Side-chain chemistry at a nanobody interface with toluene-4-monooxygenase system protein B

An exposed β-strand poses two chemical problems for a binder: its backbone offers hydrogen bonds that demand a particular geometry, and the side chains around it must be accommodated at the same time. The site considered here, on bacterial toluene-4-monooxygenase system protein B, combines such a strand with neighbouring loops and part of a helix. The binder is a nanobody. Every structure and binding outcome below is computed, and none comes from experiment.

Target sequence: MALFPLQANFRGDFVVLLIPVDDGDDMSIVADKVAQHAVGLRVAEKSAPKCVYYNGRELPSSMTVAQSGIQPMDWIEVAYV

Starting nanobody: EVQLVESGGGVVQPGGSLRLSCAASGFISSNDVMYWYRQAAGIERELIASILPGDFTVYADSVKGRFTISRDNSENTMYLQMNSLRAEDTGLYYCVKVDGRLFGQTIELNNRHWGQGTLVTVSS

The predicted pose of the binder on its target:
């Protein structure tokens, strides 16, 4: 497992994050890490699942960063479904 | 107040090269991120190149291998070297700077500054 930096934005947030994740994190963990810096602060919490988008494509929640084809410093978006 | 001014746009034939510059009126911090966007007529702005802390670079697939982003923080300037230009590269090119603040191992990027754009036209 290795430190994996990403550019990330939660949809609706005006802050973008350069955030370290682990290449073994699945997309549900990645979404939660990003939400921690945005939801309840600049983005309202919702009772809905979150998902990760990469290159306009929604990634499966069980897919890991290592499995996804995401490269270090690539851009992702997290949003409520 | 940071202001960004793009220059270096112009008319060029396919296969040609241009170098764009983006001059910032204020300091560029090592935590700041800078971007190049482009916009063709009738299309949403497209992020094409990023330069991040540590001078880490990221490119859109449409420009990979042809464009190179760089910056000189001591001169408060970012550059985009564009080679092997194609007709589809025609558009208005914007530089963007985002202020970075370090919290632990995460940088929060806020306060986007946009330039006014420099026009690139690739035509035969």
């Amino acid at each position: 497992m290795a430190l994996f930096p990403l550019q990330a934005n939660f949809r609706g947030d005006f802050v973008v994050l350069l955030i370290p994740v682990d290449d073994g994190d699945d997309m549900s963990i990645v979404a939660d890490k990003v939400a921690q810096h945005a939801v309840g602060l600049r983005v309202a919490e919702k009772s809905a699942p979150k998902c990760v988008y990469y290159n306009g494509r929604e990634l499966p929640s069980s897919m890991t960063v290592a499995q996804s084809g995401i490269q270090p410093m690539d851009w992702i978006e997290v949003a409520y479904v | 107040e940071v202001q960004l001014v793009e220059s270096g746009g112009g008319v060029v034939q396919p296969g040609g090269s241009l170098r764009l510059s983006c001059a910032a009126s204020g300091f560029i911090s090592s935590n700041d991120v800078m971007y190049w966007y482009r916009q063709a007529a009738g299309i949403e702005r497209e992020l094409i190149a990023s330069i991040l802390p540590g001078d880490f670079t990221v490119y859109a697939d449409s420009v990979k291998g042809r464009f190179t982003i760089s910056r000189d923080n001591s001169e408060n300037t970012m550059y985009l070297q564009m080679n092997s230009l194609r007709a589809e590269d025609t558009g208005l090119y914007y530089c963007v700077k985002v202020d970075g603040r370090l919290f632990g191992q995460t940088i929060e990027l806020n306060n986007r500054h946009w330039g006014q754009g420099t026009l690139v036209t690739v035509s035969s």

Residues are numbered sequentially along each chain, without an antibody numbering scheme. In the starting model, CDR3 residues I107 and L109 form backbone hydrogen bonds with target L18 and V16, CDR2 lies against target L18 and M73, and CDR1 reaches target Q7. Each variant is made from and compared with the reference, the best design so far, which is initially the starting nanobody.

Y35H/P53L alters CDR1 Y35, which hydrogen-bonds to target Q7, and CDR2 P53, which has no consistent target contact. After these edits, the predicted affinity for the target is lower. The variant cannot be placed reliably on the target. Loss of the hydrogen bond or of proline's restraint on the loop could be responsible, but the two are not separated.

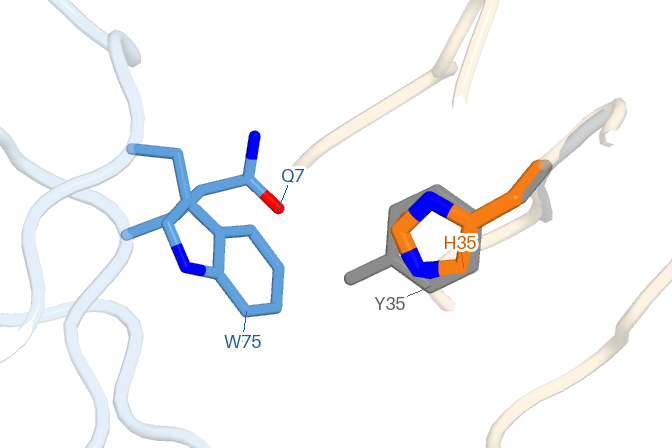
Y35H laid onto the reference pose near target Q7 and W75, with the old side chain in gray, the new one in orange and target residues in blue. These views use one predicted model apiece and draw its polar contacts as dashes; the text counts only contacts that most of the models share.

E108D shortens a CDR3 side chain that rests against target V15. For this variant, the modelled binding affinity declines. Its pose is uncertain, but because the charge is conserved, the reach or packing of glutamate's extra methylene may matter.

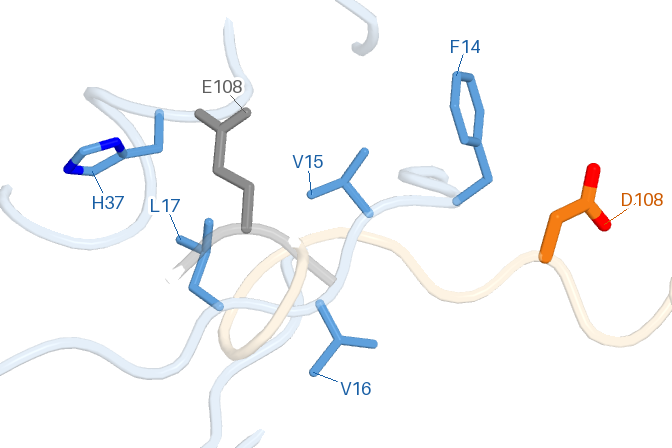
E108D laid onto the reference pose, with target F14, V15, V16, L17 and H37.

T106V replaces a hydroxyl with a methyl where CDR3 meets target L17, I19 and H37. The variant's predicted engagement with the target likely remains steady. Valine keeps the I19 and H37 contacts, and binder E108 gains a salt bridge to target R42. A small branched side chain of similar shape seems sufficient here.

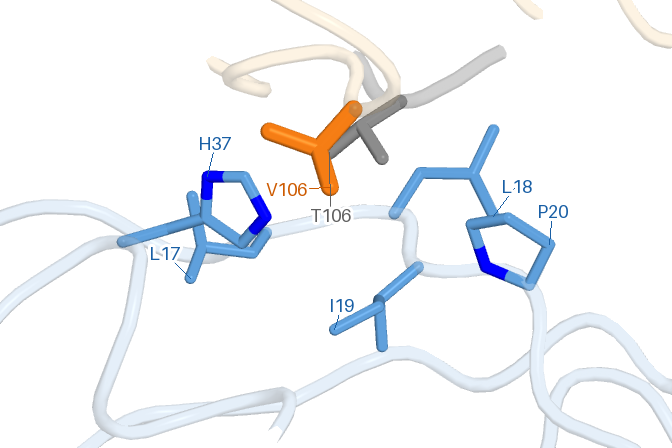
T106V beside target L17, L18, I19, P20 and H37.

F103V shrinks a CDR3 residue that makes no persistent contact with the target. After F103V, the computed affinity is higher, and this variant becomes the reference. Valine only grazes target H37, while binder E108 pairs with target R42. That salt bridge also accompanies the neutral T106V, so the contacts do not clearly explain the gain.

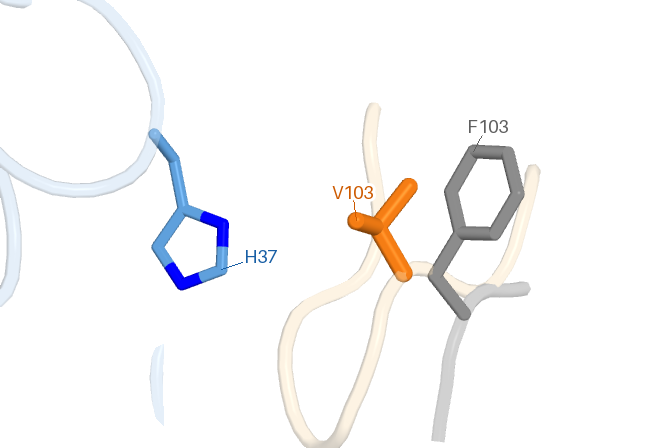
F103V near target H37.

Y35F/I107V removes the hydroxyl from binder Y35, which bonds to target Q7 and now also touches M73, and trims binder I107, which lies on target L18. For this variant, the predicted affinity holds steady. F35 keeps the M73 contact without the hydrogen bond, and V107 preserves both packing and backbone pairing with L18. The Q7 bond appears dispensable, although shifts in neighbouring contacts may compensate.

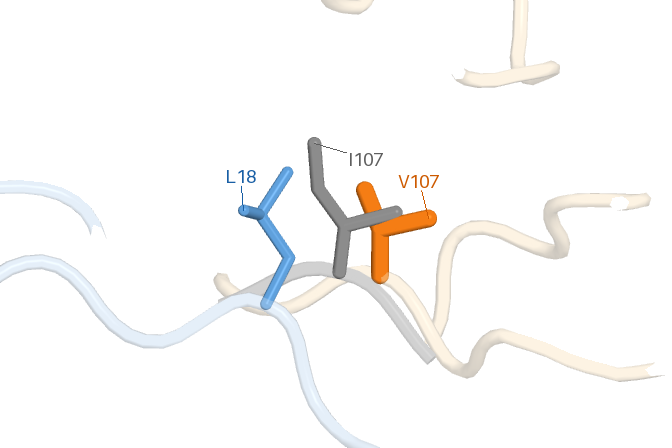
I107V against target L18.

L52F places an aromatic ring in CDR2, where leucine touches target P5, L18 and M73. The variant's engagement is predicted to intensify greatly, and L52F joins F103V in the reference. F52 lies against target Q7, L18 and M73, while binder P53 gains contact with L18 and binder F56 moves from target L3 to P72 and M73. Although binder Y35 and S50 leave M73, the larger ring probably seats CDR2 better on this mostly nonpolar patch.

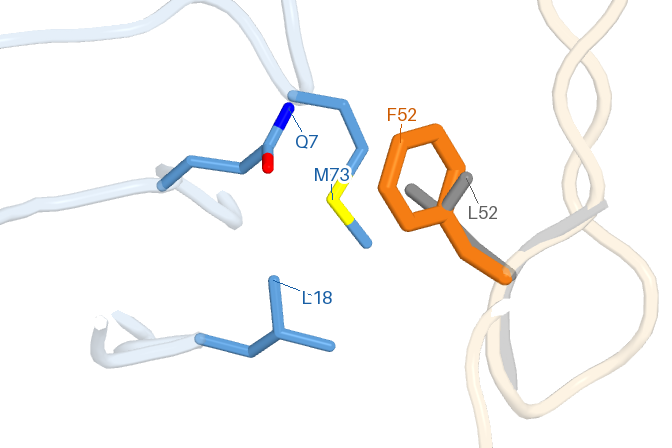
L52F with target Q7, L18 and M73, the old binder laid onto the new pose.

Q105L/I107Y changes CDR3 Q105, which brushes target L18 and P20, together with I107 on target L18. After these edits, the expected affinity is about the same. L105 contacts target M1 and P20, and Y107 retains the backbone bond and packing at L18. Binder F56 loses target P72 and binder L109 loses L18, so gains and losses may cancel.

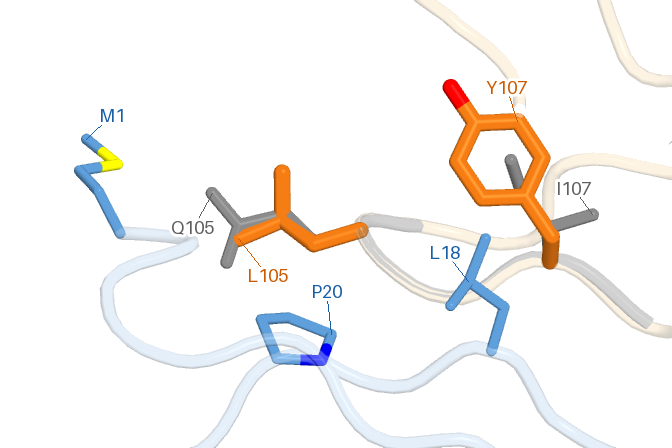
Q105L and I107Y with target M1, L18 and P20.

V58T adds polarity to a CDR2 residue at the very edge of contact with target M73. For the V58T variant, the computed affinity is essentially unchanged. Threonine has no consistent partner on the target, which suggests that valine contributes little in this reference.

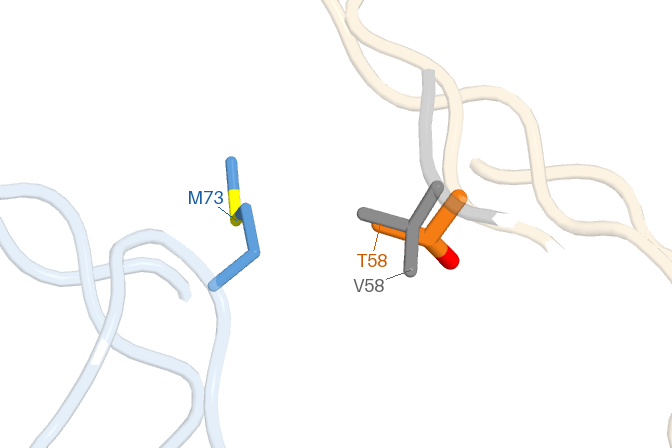
V58T near target M73.

I107N puts an amide in place of the binder's isoleucine against target L18. Predicted engagement fades sharply, and no reliable pose emerges. A short polar side chain presumably covers the leucine poorly and is costly to strip of water, which may also unsettle the backbone pairing.

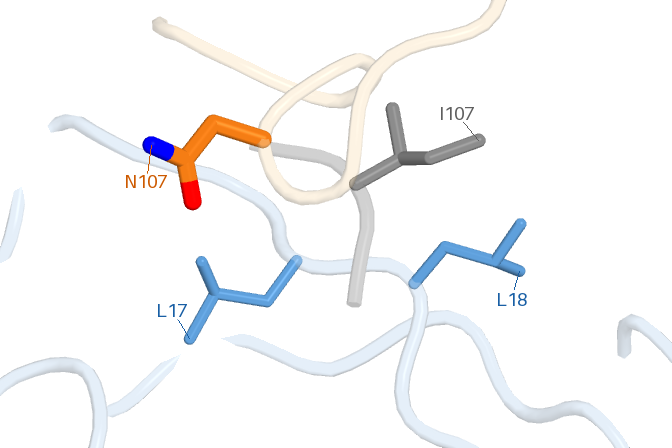
I107N with target L17 and L18.

F52R/I107E introduces charges at two binder positions that touch target L18, with F52 also contacting Q7 and M73. After these edits, the predicted affinity is far lower. The binding geometry is unresolved. Burying charge against a nonpolar surface is a plausible cause, although neither edit is tested alone.

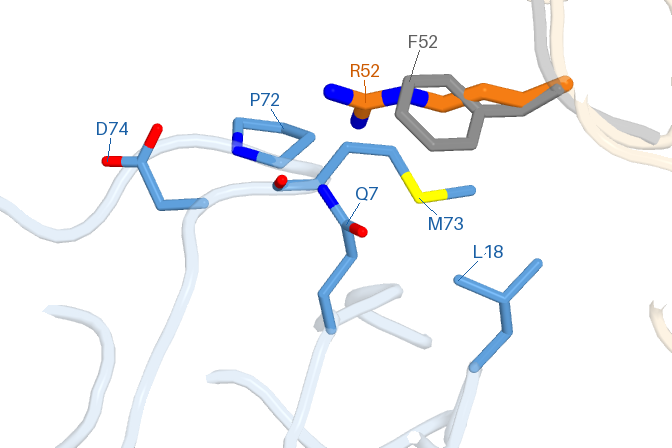
F52R laid onto the reference pose, with target Q7, L18, P72, M73 and D74.

P53V replaces the CDR2 proline that now rests on target L18. For this variant, the modelled affinity declines. Valine makes no lasting target contact despite being nonpolar, so the proline ring probably contributes through its particular fit or the loop shape it imposes.

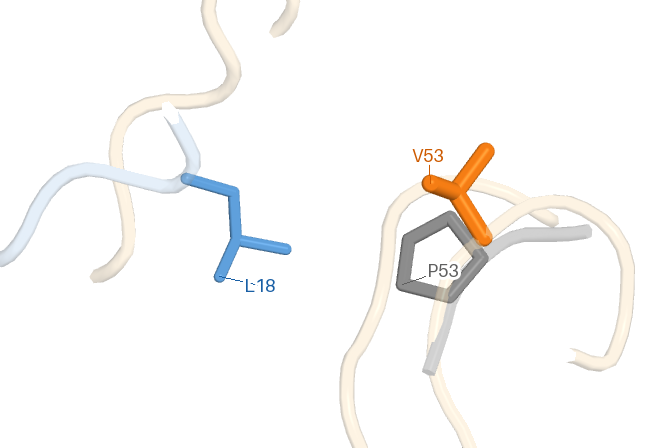
P53V near target L18.

T106Y enlarges a binder residue that contacts target L17, I19 and H37 and, in this reference, hydrogen-bonds to H37. The variant's engagement is expected to fade. Tyrosine touches the same residues without that bond, while binder F52 loses target L18 and binder N110 loses target F14. The ring may displace its neighbours, a cost that the accompanying salt bridge from binder E108 to target R42 does not offset.

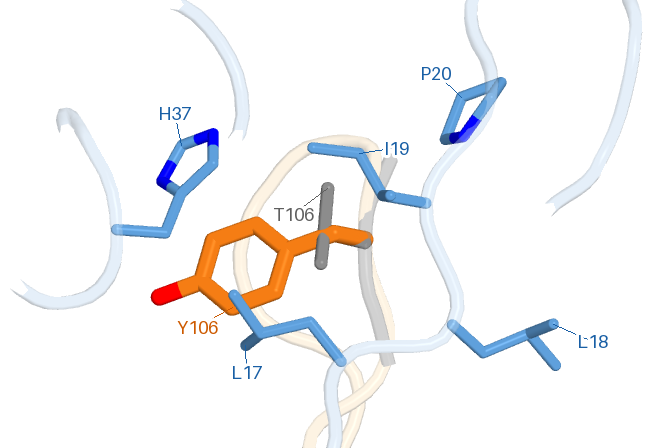
T106Y among target L17, L18, I19, P20 and H37.

I107M substitutes a flexible, unbranched chain for the binder's isoleucine on target L18. After I107M, the computed affinity is lower. Methionine keeps the backbone bond and local packing, but binder F52 loses its own contact with L18. The penalty may therefore lie in how CDR2 and CDR3 share this leucine.

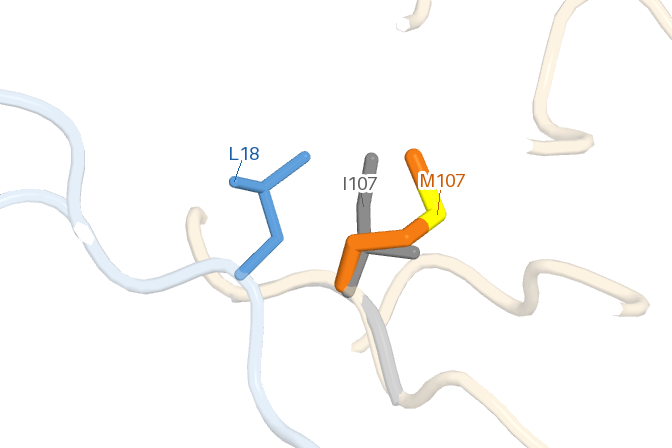
I107M against target L18.

F52Q/V103H makes two binder residues more polar: F52, on target Q7, L18 and M73, and V103, which skims target H37. For this variant, the predicted affinity declines steeply. There is no dependable pose to interpret. Loss of the aromatic packing is a likely cause, though the histidine may contribute.

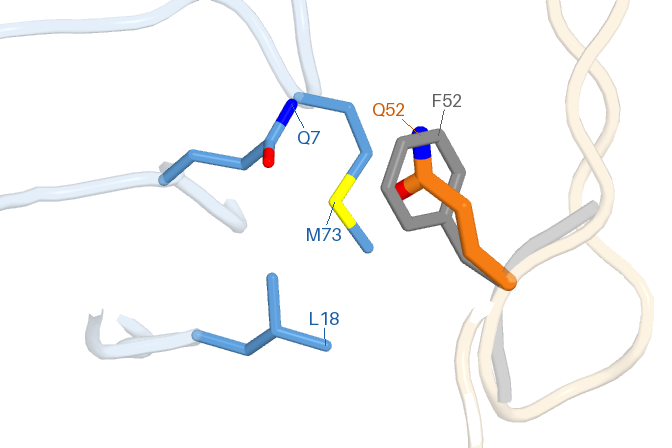
F52Q laid onto the reference pose, with target Q7, L18 and M73.

I107L moves the branch point of the binder side chain lying on target L18. Modelled engagement weakens. Leucine maintains the backbone bond and packing, yet binder F52 and P53 both lose L18, and binder F56 loses target P72. As with methionine, CDR2 seems to be disturbed. Hydrophobicity alone appears insufficient, but the tolerated tyrosine variant argues against a strict need for β-branching.

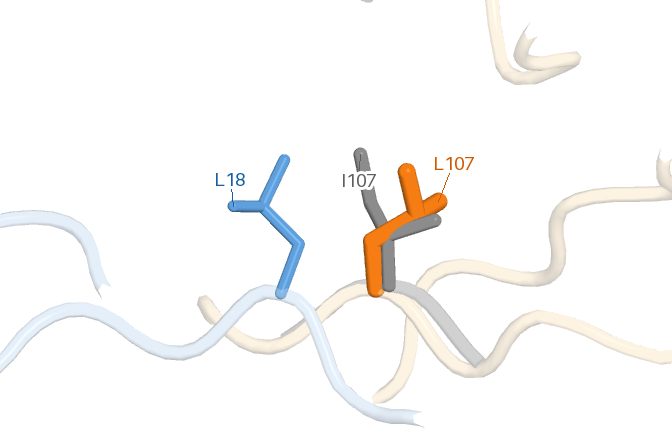
I107L against target L18.

Q105L, now on its own, replaces the binder glutamine that lightly touches target L18 and P20. After Q105L, the predicted affinity is about the same. Leucine settles against P20, a contact that may be too peripheral to matter. This also suggests that I107Y is roughly neutral in the earlier pair.

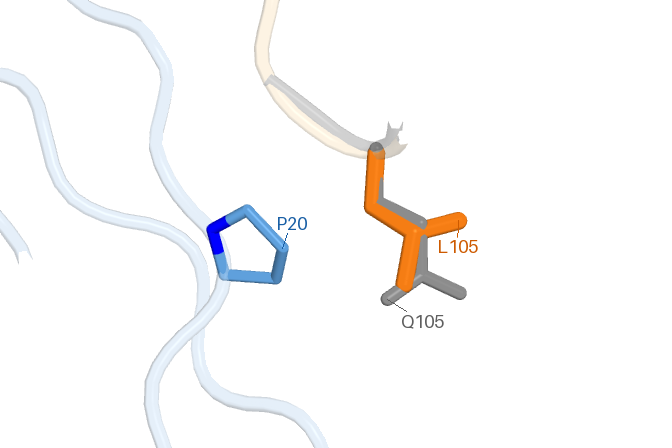
Q105L beside target P20.

F52R/N110G exchanges the binder's ring on target Q7, L18 and M73 for a cation and removes a CDR3 side chain that touches target F14. For this variant, the computed affinity declines greatly. The nanobody adopts a different pose, in which R52 hydrogen-bonds to target Q36 and pairs with target E45, close to the like charge of target K50. The G110 backbone bonds to target K33. These polar contacts seem a poor substitute for the original interface.

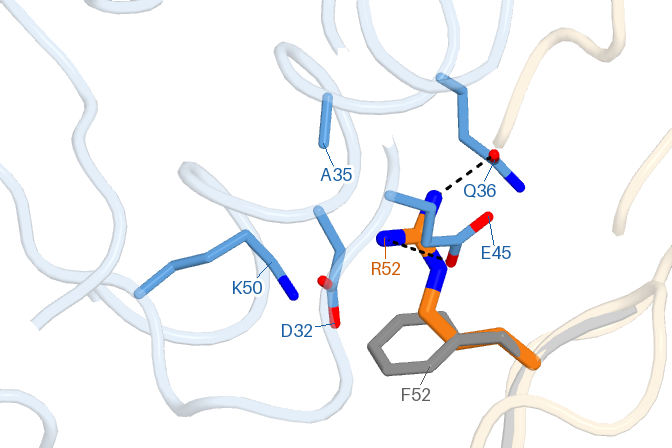
F52R with target D32, A35, Q36, E45 and K50, the old binder laid onto the new pose.

V58K/V103I changes two binder valines in marginal contact with target M73 and H37, respectively. The variant's engagement is predicted to intensify, and both edits enter the reference. K58 lies along target M73, hydrogen-bonds to its backbone and forms a salt bridge with target D74, while binder E108 pairs with target R42. I103 has no stable target contact. Lysine's long chain and terminal charge offer the readier explanation, but no variant isolates it.

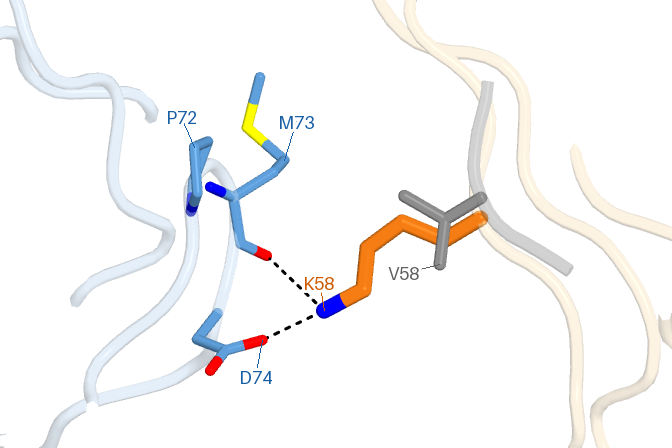
V58K with target P72, M73 and D74.

T106F puts a phenyl ring where the binder's threonine contacts target L17, I19 and H37 and bonds to the histidine. After T106F, the predicted affinity is lower. The packing partners remain, but the hydrogen bond is gone. Since valine is tolerated in an earlier background and both aromatic residues are unfavorable, bulk is a likelier cause than the missing hydroxyl alone.

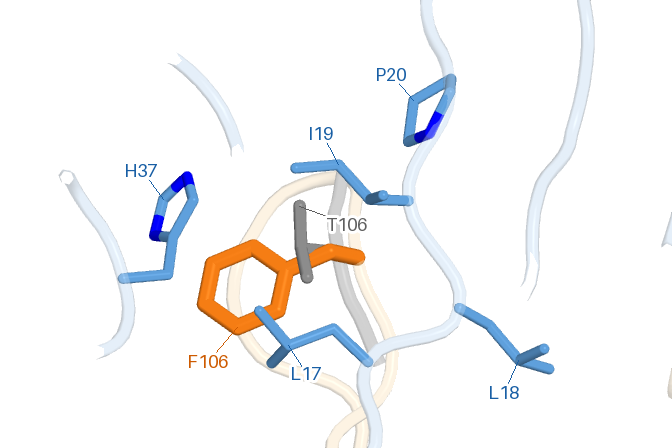
T106F among target L17, L18, I19, P20 and H37.

The best design overall carries L52F/V58K/F103I relative to the start, with position 103 reached by way of valine. Its interface is modelled with confidence, and its predicted binding is far stronger than that of the starting nanobody.

Final nanobody: EVQLVESGGGVVQPGGSLRLSCAASGFISSNDVMYWYRQAAGIERELIASIFPGDFTKYADSVKGRFTISRDNSENTMYLQMNSLRAEDTGLYYCVKVDGRLIGQTIELNNRHWGQGTLVTVSS

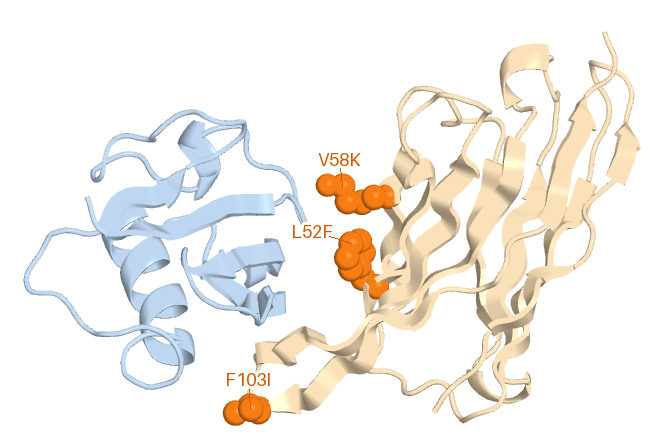
The final complex, with the target in pale blue, the binder in pale orange and the side chains that differ from the start as orange spheres.

Taken together, the predictions favor a binder that pairs its CDR3 backbone, at positions 107 and 109, with target L18 and V16 while CDR2 covers the adjacent nonpolar surface. In CDR2 they favor phenylalanine at 52 against target L18 and M73, supported by proline at 53 and by F56 on target P72 and M73. Lysine at 58 suits the border of this patch, where it can reach target D74, although its benefit is seen only together with V103I.

In CDR3, the predictions favor a small branched residue at 106, glutamate over aspartate at 108, and isoleucine at 107, where valine and tyrosine are tolerated in paired edits. Position 105 accepts glutamine or leucine, and the better designs have a branched aliphatic residue at 103. The changes to avoid are aromatic bulk at 106, methionine or leucine at 107, loss of the proline at 53 and, above all, polar amides or charges at 52 and 107, which flank target L18.